Interviewer: The target is a carboxypeptidase from Pentapetalae: MSVLIGELVKSGIRVLIYSGDQDSIIPLTSTQTLVNGLAEDLGLQTNVPYRVWFEEKQVAGWTQAYSDALSYATVRGAGHEAPISQPERSLLLFTSFLTGMPLPKA

The starting nanobody is: QVQLQESGGGLVQAGGSLRLTCALSERPSSPISEGWFRQPPGKEREFVASLNSEHGLPHYTDSVKGRFTISRDNAENTLYLQMNSLKTEDTAVYYCAAEFPFNGDFIFLLLYWGQGTQVTVSS

Predicted starting complex, target first:
Amino acid sequence: MSVLIGELVKSGIRVLIYSGDQDSIIPLTSTQTLVNGLAEDLGLQTNVPYRVWFEEKQVAGWTQAYSDALSYATVRGAGHEAPISQPERSLLLFTSFLTGMPLPKA
Amino acid sequence: QVQLQESGGGLVQAGGSLRLTCALSERPSSPISEGWFRQPPGKEREFVASLNSEHGLPHYTDSVKGRFTISRDNAENTLYLQMNSLKTEDTAVYYCAAEFPFNGDFIFLLLYWGQGTQVTVSS
């Protein structure tokens, strides 16, 4: 899996990896470990330090981004299918990734 | 492989209109989100407009609100940008972009870009 993501990033495709924090199929820590290891292996520079992000003034998760290539975010209250379990937070996340506008800081 | 192709650019006088088209090929399903971006001469690429496929609500950068309209034809799998009341500041290469999910061991969104179409607005 990490080899595939690495090849996509190297080819110039921007990648968002996201994880619901209630996901019982893929643990949040497994996803975070993958992202951190991939960023290190590819030598990517952090351009959004690890921080919380907000939806409607509520904490919606954590986020980190590397160069303009790899983004990571968690979705608080979401299971494996975040768009179903947390549709509003997922919409904000996907829109932020498409537009390049940072996820809300407050 | 997903491919996005823009068309409809060209030379137009200020106050005029153009309609940009983005055709999505090699992908039968709709994207999760899609949008238009532009790169003015000597500047970085900037956001213009977006749609989300689930909710259909458009979002626009402030400088184009009221003048540009983003829309989609699901039957033709095509994204449009109607540009009215064009200004010389709208001169740029316009790109479409779309987000597609990829489900493996982890859930990804992949952001794909088109090749761009030149829009030149003369005074």

All structures and binding outcomes here are computed predictions, not measurements.

The first trial makes Ala97Ser and Leu111Tyr in the binder's CDR3, numbering each chain sequentially. Ala97 grazes target Leu98, while Leu111 shares a backbone hydrogen bond with target Arg14 and rests against Phe97. What happens?

Designer: The modelled interface deteriorates sharply, leaving no reliable pose. Tyrosine may be too bulky here, though either swap could be responsible.

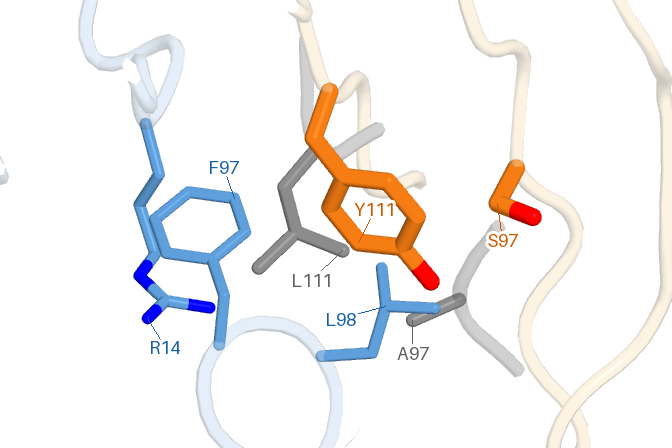
Leu111Tyr and Ala97Ser near target Arg14, Phe97 and Leu98, with old side chains gray, new ones orange and target residues blue. Dashes in these pictures mark polar contacts in a single prediction; the text follows the consensus of the predictions, so the two can differ.

Interviewer: Back on the starting design, what about Glu99Asp and Phe108Val in CDR3? Glu99 touches target Phe97 and hydrogen-bonds to Leu98's backbone; Phe108 contacts target Met1, Ile5 and Ile17.

Designer: The modelled interface improves, making this the running best. Asp99 keeps only target Phe97, and Val108 only target Ile17, so the contacts don't explain the gain.

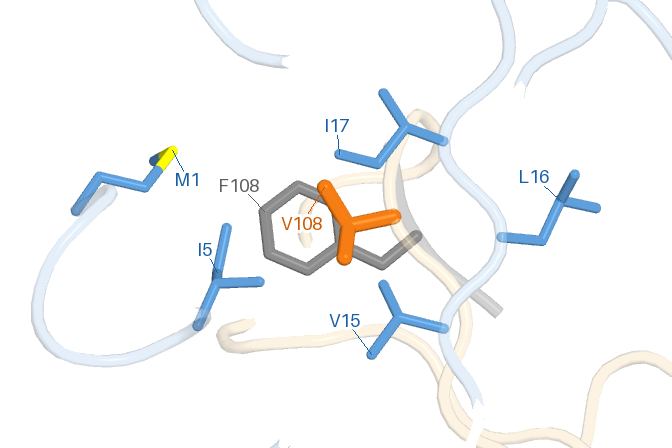
Phe108Val near target Met1, Ile5 and Ile17.

Interviewer: Next come Ser33Arg in CDR1 and Leu111Met. Ser33 brushes target Phe94 and Leu98, and Leu111 meets target Arg14 and Phe97.

Designer: That pair makes the modelled interface deteriorate. Arg33 hydrogen-bonds to target Pro87's backbone, and Met111 adds target Leu16, Phe94 and Leu98. But the binder shifts, perhaps to fit the longer side chains, and its framework Phe47 loses target Thr99.

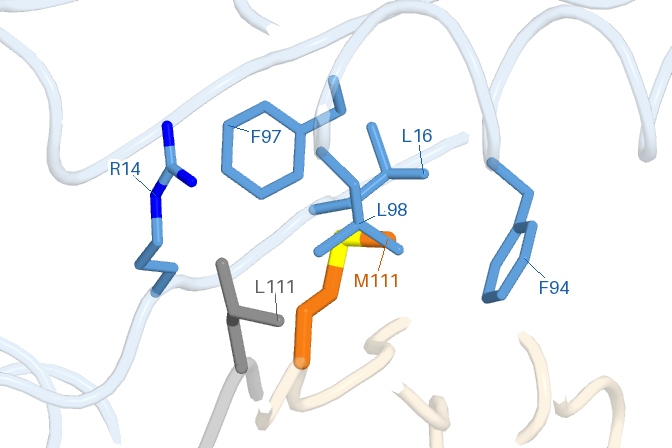
Leu111Met near target Arg14, Leu16, Phe94 and Phe97.

Interviewer: And Leu109Met with Leu110Trp in CDR3? Leu109 pairs backbones with target Leu16 and touches Tyr18, Phe94 and Phe97; Leu110 lies against target Leu8, Ile13 and Val15.

Designer: The modelled interface deteriorates greatly, and no dependable pose emerges. The leucines probably fit these hydrophobic surfaces in a way that at least one replacement cannot.

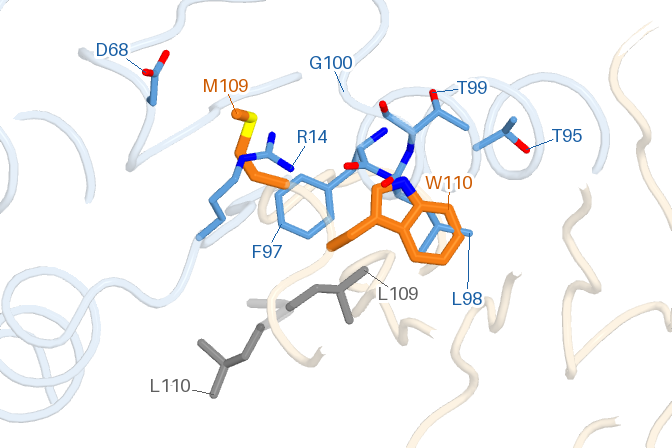
Leu109Met and Leu110Trp, overlaid on the earlier pose, with target Arg14, Phe97 and Leu98.

Interviewer: How do Asn103Arg and Ile107Arg fare in CDR3? Asn103 has no stable contact, while Ile107 leans on target Tyr18 and pairs with its backbone.

Designer: Here the modelled interface improves, and both join the running best. Arg107 keeps the backbone bond, reaches target Ile26 and hydrogen-bonds to Thr31; Arg103 only skims target Leu4. Arginine's long stem and polar tip may suit the mixed patch around target Thr31, though neither swap is tested alone.

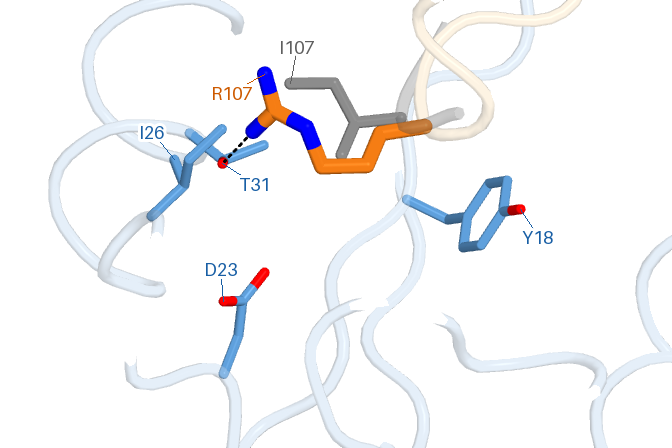
Ile107Arg near target Tyr18, Ile26 and Thr31.

Interviewer: Take Glu34Val in CDR1 and Ser50Arg in CDR2. Both old residues lightly touch target Leu98.

Designer: The modelled interface deteriorates. Val34 still just grazes target Leu98, while Arg50 presses against it and hydrogen-bonds to target Thr95. Those contacts leave the decline unexplained.

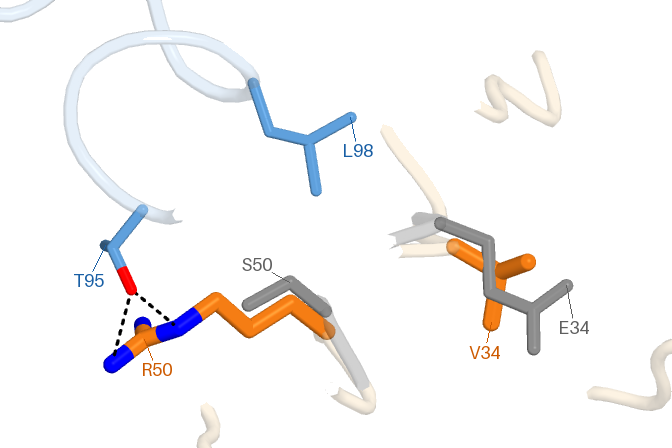
Ser50Arg and Glu34Val near target Thr95 and Leu98.

Interviewer: What of Glu54Lys in CDR2 and Tyr112Arg in CDR3? Glu54 contacts target Pro83, and Tyr112 covers target Ile13.

Designer: With these, the modelled interface deteriorates. Lys54 finds no lasting partner and Arg112 hardly reaches target Ile13, so lost packing is a plausible cause.

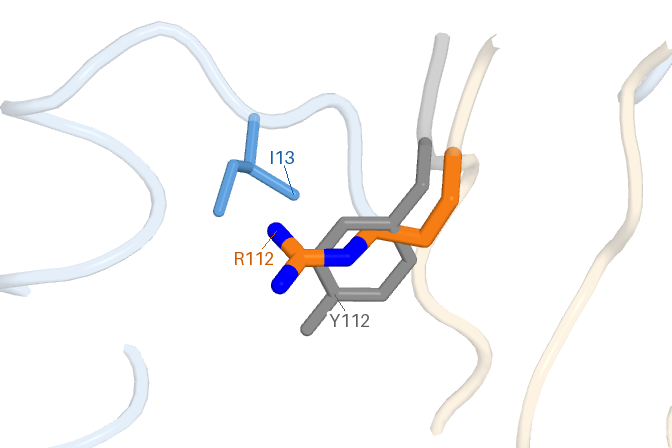
Tyr112Arg near target Ile13.

Interviewer: Now Asn52His in CDR2 comes with Leu111Phe. Asn52 touches target Leu91; Leu111 sits against target Arg14 and Phe97.

Designer: The modelled interface deteriorates. His52 hydrogen-bonds to target Pro83's backbone, and Phe111 spreads onto target Leu16, Phe94 and Leu98. As with methionine, the pose moves and binder Ile32 loses target Phe94, suggesting that extra reach at 111 costs contacts elsewhere.

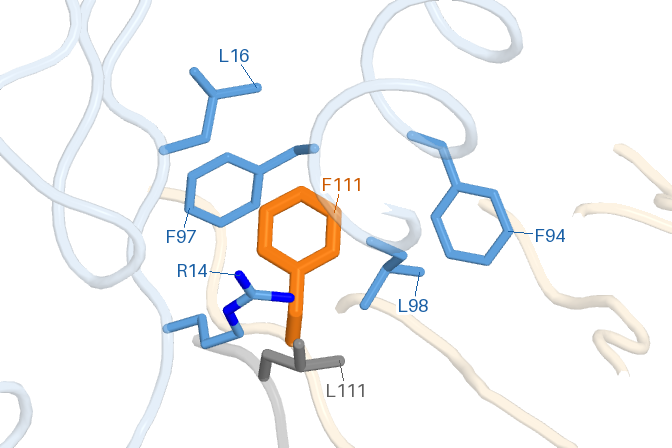
Leu111Phe near target Arg14, Leu16, Phe94 and Phe97.

Interviewer: What follows from Gly35Trp in CDR1 and Phe102Ala in CDR3? Gly35 just reaches target Leu98, and Phe102 nestles among target Met1, Leu4, Ile5 and Leu8.

Designer: A large deterioration of the modelled interface, with no trustworthy pose. Alanine probably strips away hydrophobic packing, tryptophan may crowd the interface, or both.

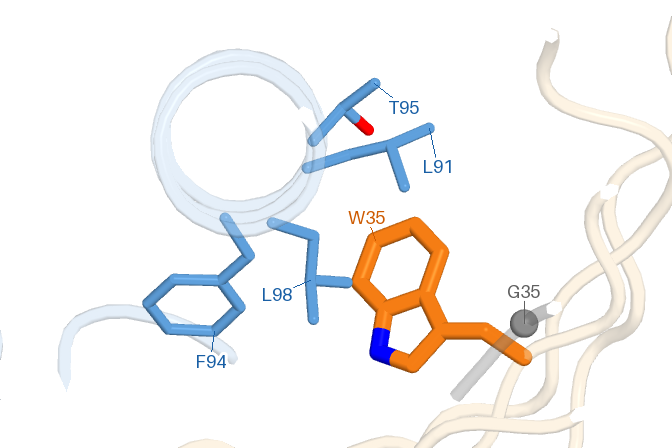
Gly35Trp near target Leu91, Phe94, Thr95 and Leu98.

Interviewer: And Gly35Tyr with Glu54Tyr, where the old residues graze target Leu98 and contact target Pro83, respectively?

Designer: The modelled interface deteriorates. Tyr35 meets target Leu91, Thr95 and Leu98, but Tyr54 holds nothing steadily, and binder Ile32, Phe47 and Asn52 lose earlier contacts. A ring replacing glycine may wedge its neighbours out of place.

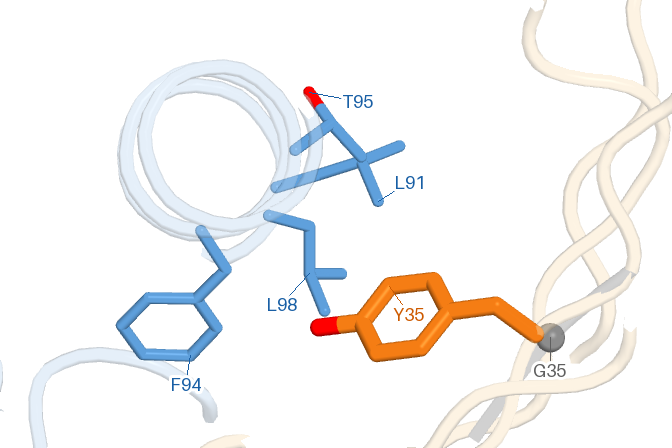
Gly35Tyr near target Leu91, Thr95 and Leu98, with the old binder overlaid on the new pose.

Interviewer: Consider Asp105Ser and Leu111Pro in CDR3. Asp105 brushes target Met1; Leu111 has its backbone bond to target Arg14 and its contact with Phe97.

Designer: The modelled interface improves, and this becomes the running best. Ser105 makes no stable contact. Pro111, lacking an amide hydrogen, gives up the backbone bond but still touches target Arg14 and Phe97, while binder Ser50 gains a hydrogen bond to target Thr95. Compact proline may steady the loop, although Ser105 could contribute.

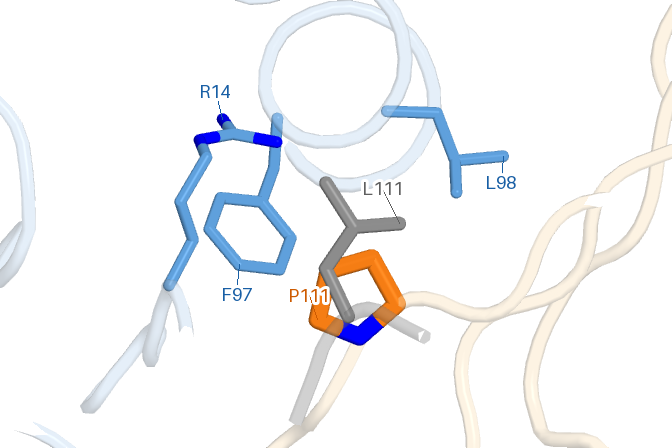
Leu111Pro near target Arg14, Phe97 and Leu98.

Interviewer: What about His55Gln in CDR2 with Leu109Phe? His55 rests on target Pro87; Leu109 pairs with target Leu16 and touches Tyr18 and Phe94.

Designer: The modelled interface deteriorates severely, without a credible pose. Both trials replacing Leu109 end this way, hinting at a tight shape requirement, though each includes another swap.

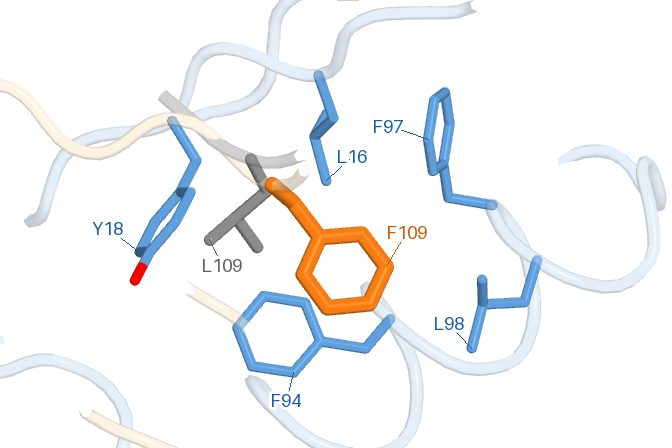
Leu109Phe near target Leu16, Tyr18 and Phe94.

Interviewer: Next are Ser30Asn in CDR1 and Phe102Tyr. Binder Ser30 has no regular partner, and Phe102 lies on target Met1, Leu4, Ile5 and Leu8.

Designer: The modelled interface is essentially unchanged, so the running best stays. Asn30 remains free and Tyr102 keeps the same partners, suggesting that either aromatic ring serves.

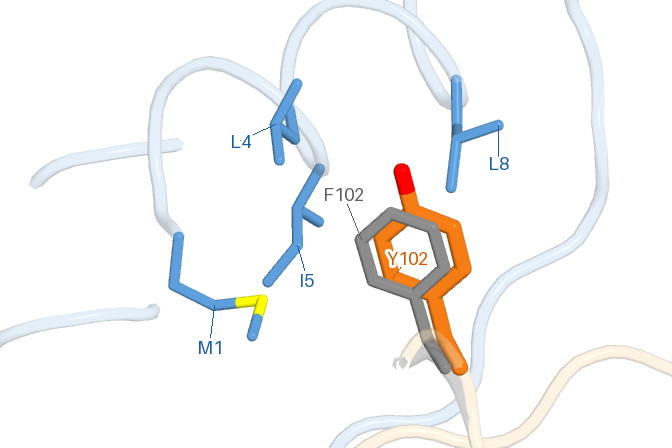
Phe102Tyr near target Met1, Leu4, Ile5 and Leu8.

Interviewer: And Leu51Trp with His55Met in CDR2? Leu51 skims target Leu91, and His55 contacts target Pro87.

Designer: Together they make the modelled interface deteriorate greatly. Trp51 has no consistent contact, Met55 meets target Ile84 instead, and binder Leu57 loses target Leu91. The swaps may unseat CDR2 from this helical surface.

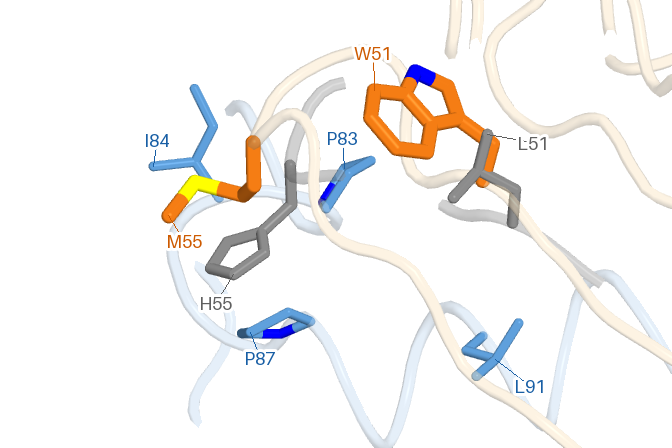
His55Met and Leu51Trp near target Ile84, Pro87 and Leu91.

Interviewer: How about Asp99Leu and Arg107Pro in CDR3? Asp99 now touches target Leu98; Arg107 contacts target Ile26 and hydrogen-bonds to Thr31 and Tyr18's backbone.

Designer: The modelled interface holds about level, and neither is kept. Leu99 adds target Phe94 and Phe97, while Pro107 retains only the backbone bond, and binder Ser50 loses target Thr95. Added hydrophobic packing may offset lost hydrogen bonds.

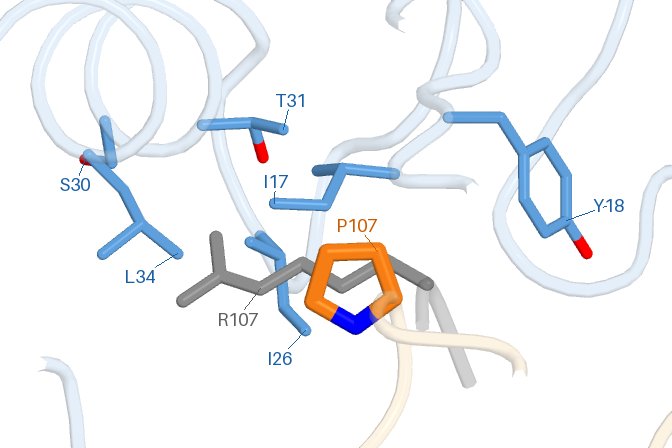
Arg107Pro near target Tyr18, Ile26 and Thr31.

Interviewer: What do Phe106Ile and Arg107Tyr do in CDR3? Phe106 touches target His80 and hydrogen-bonds through its backbone to target Tyr18; Arg107 engages target Tyr18, Ile26 and Thr31.

Designer: The modelled interface deteriorates sharply. Ile106 turns to target Met1, and Tyr107 keeps its backbone bond but trades target Ile26 and Thr31 for Tyr18, His80 and Glu81. CDR2 also loses contacts, so the rearrangement may spread beyond CDR3.

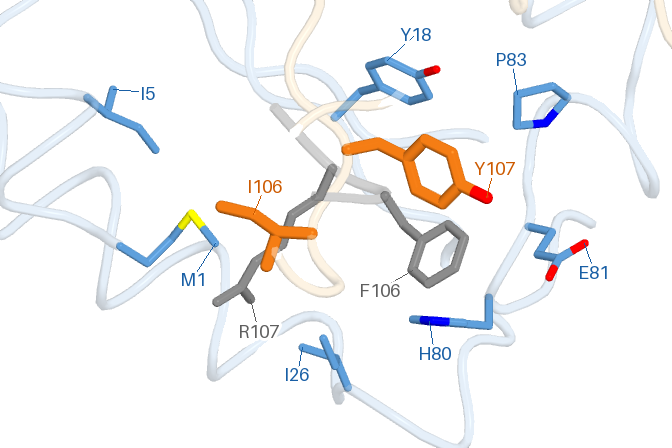
Arg107Tyr and Phe106Ile near target Met1, Tyr18, His80 and Glu81.

Interviewer: Which design is best overall?

Designer: The one carrying Glu99Asp, Asn103Arg, Asp105Ser, Ile107Arg, Phe108Val and Leu111Pro. Its modelled interface is confidently predicted and greatly improved over the start: QVQLQESGGGLVQAGGSLRLTCALSERPSSPISEGWFRQPPGKEREFVASLNSEHGLPHYTDSVKGRFTISRDNAENTLYLQMNSLKTEDTAVYYCAADFPFRGSFRVLLPYWGQGTQVTVSS

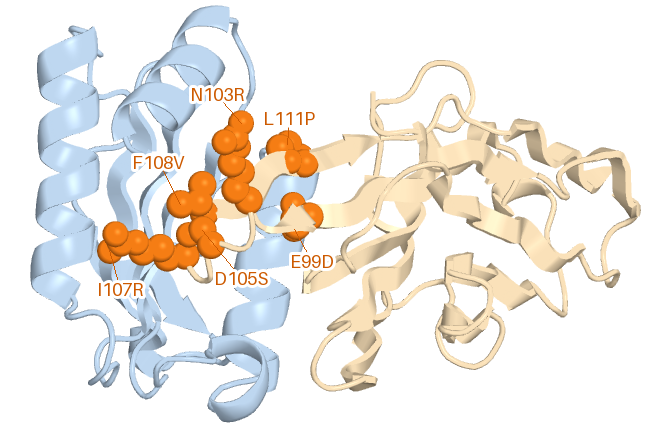
The final complex, with the target pale blue, the binder pale orange and changed side chains as orange spheres.

Interviewer: What does this target want from a binder?

Designer: The predictions favor a CDR3 whose backbone at 107 and 109 pairs with the target strand at Tyr18 and Leu16. Around that, they favor leucines at binder 109 and 110, an aromatic ring at 102 against target Leu4, Ile5 and Leu8, Phe106 beside target His80, arginine at 107 reaching target Thr31, and compact proline at 111. Binder Phe37, Phe47 and CDR2 cover the target's helical surface from Pro83 to Thr99.

They disfavor bulky replacements at binder 35, 51 and 109 to 111, and extra contacts that displace existing ones. Because the swaps come in pairs, each single-position preference remains an inference.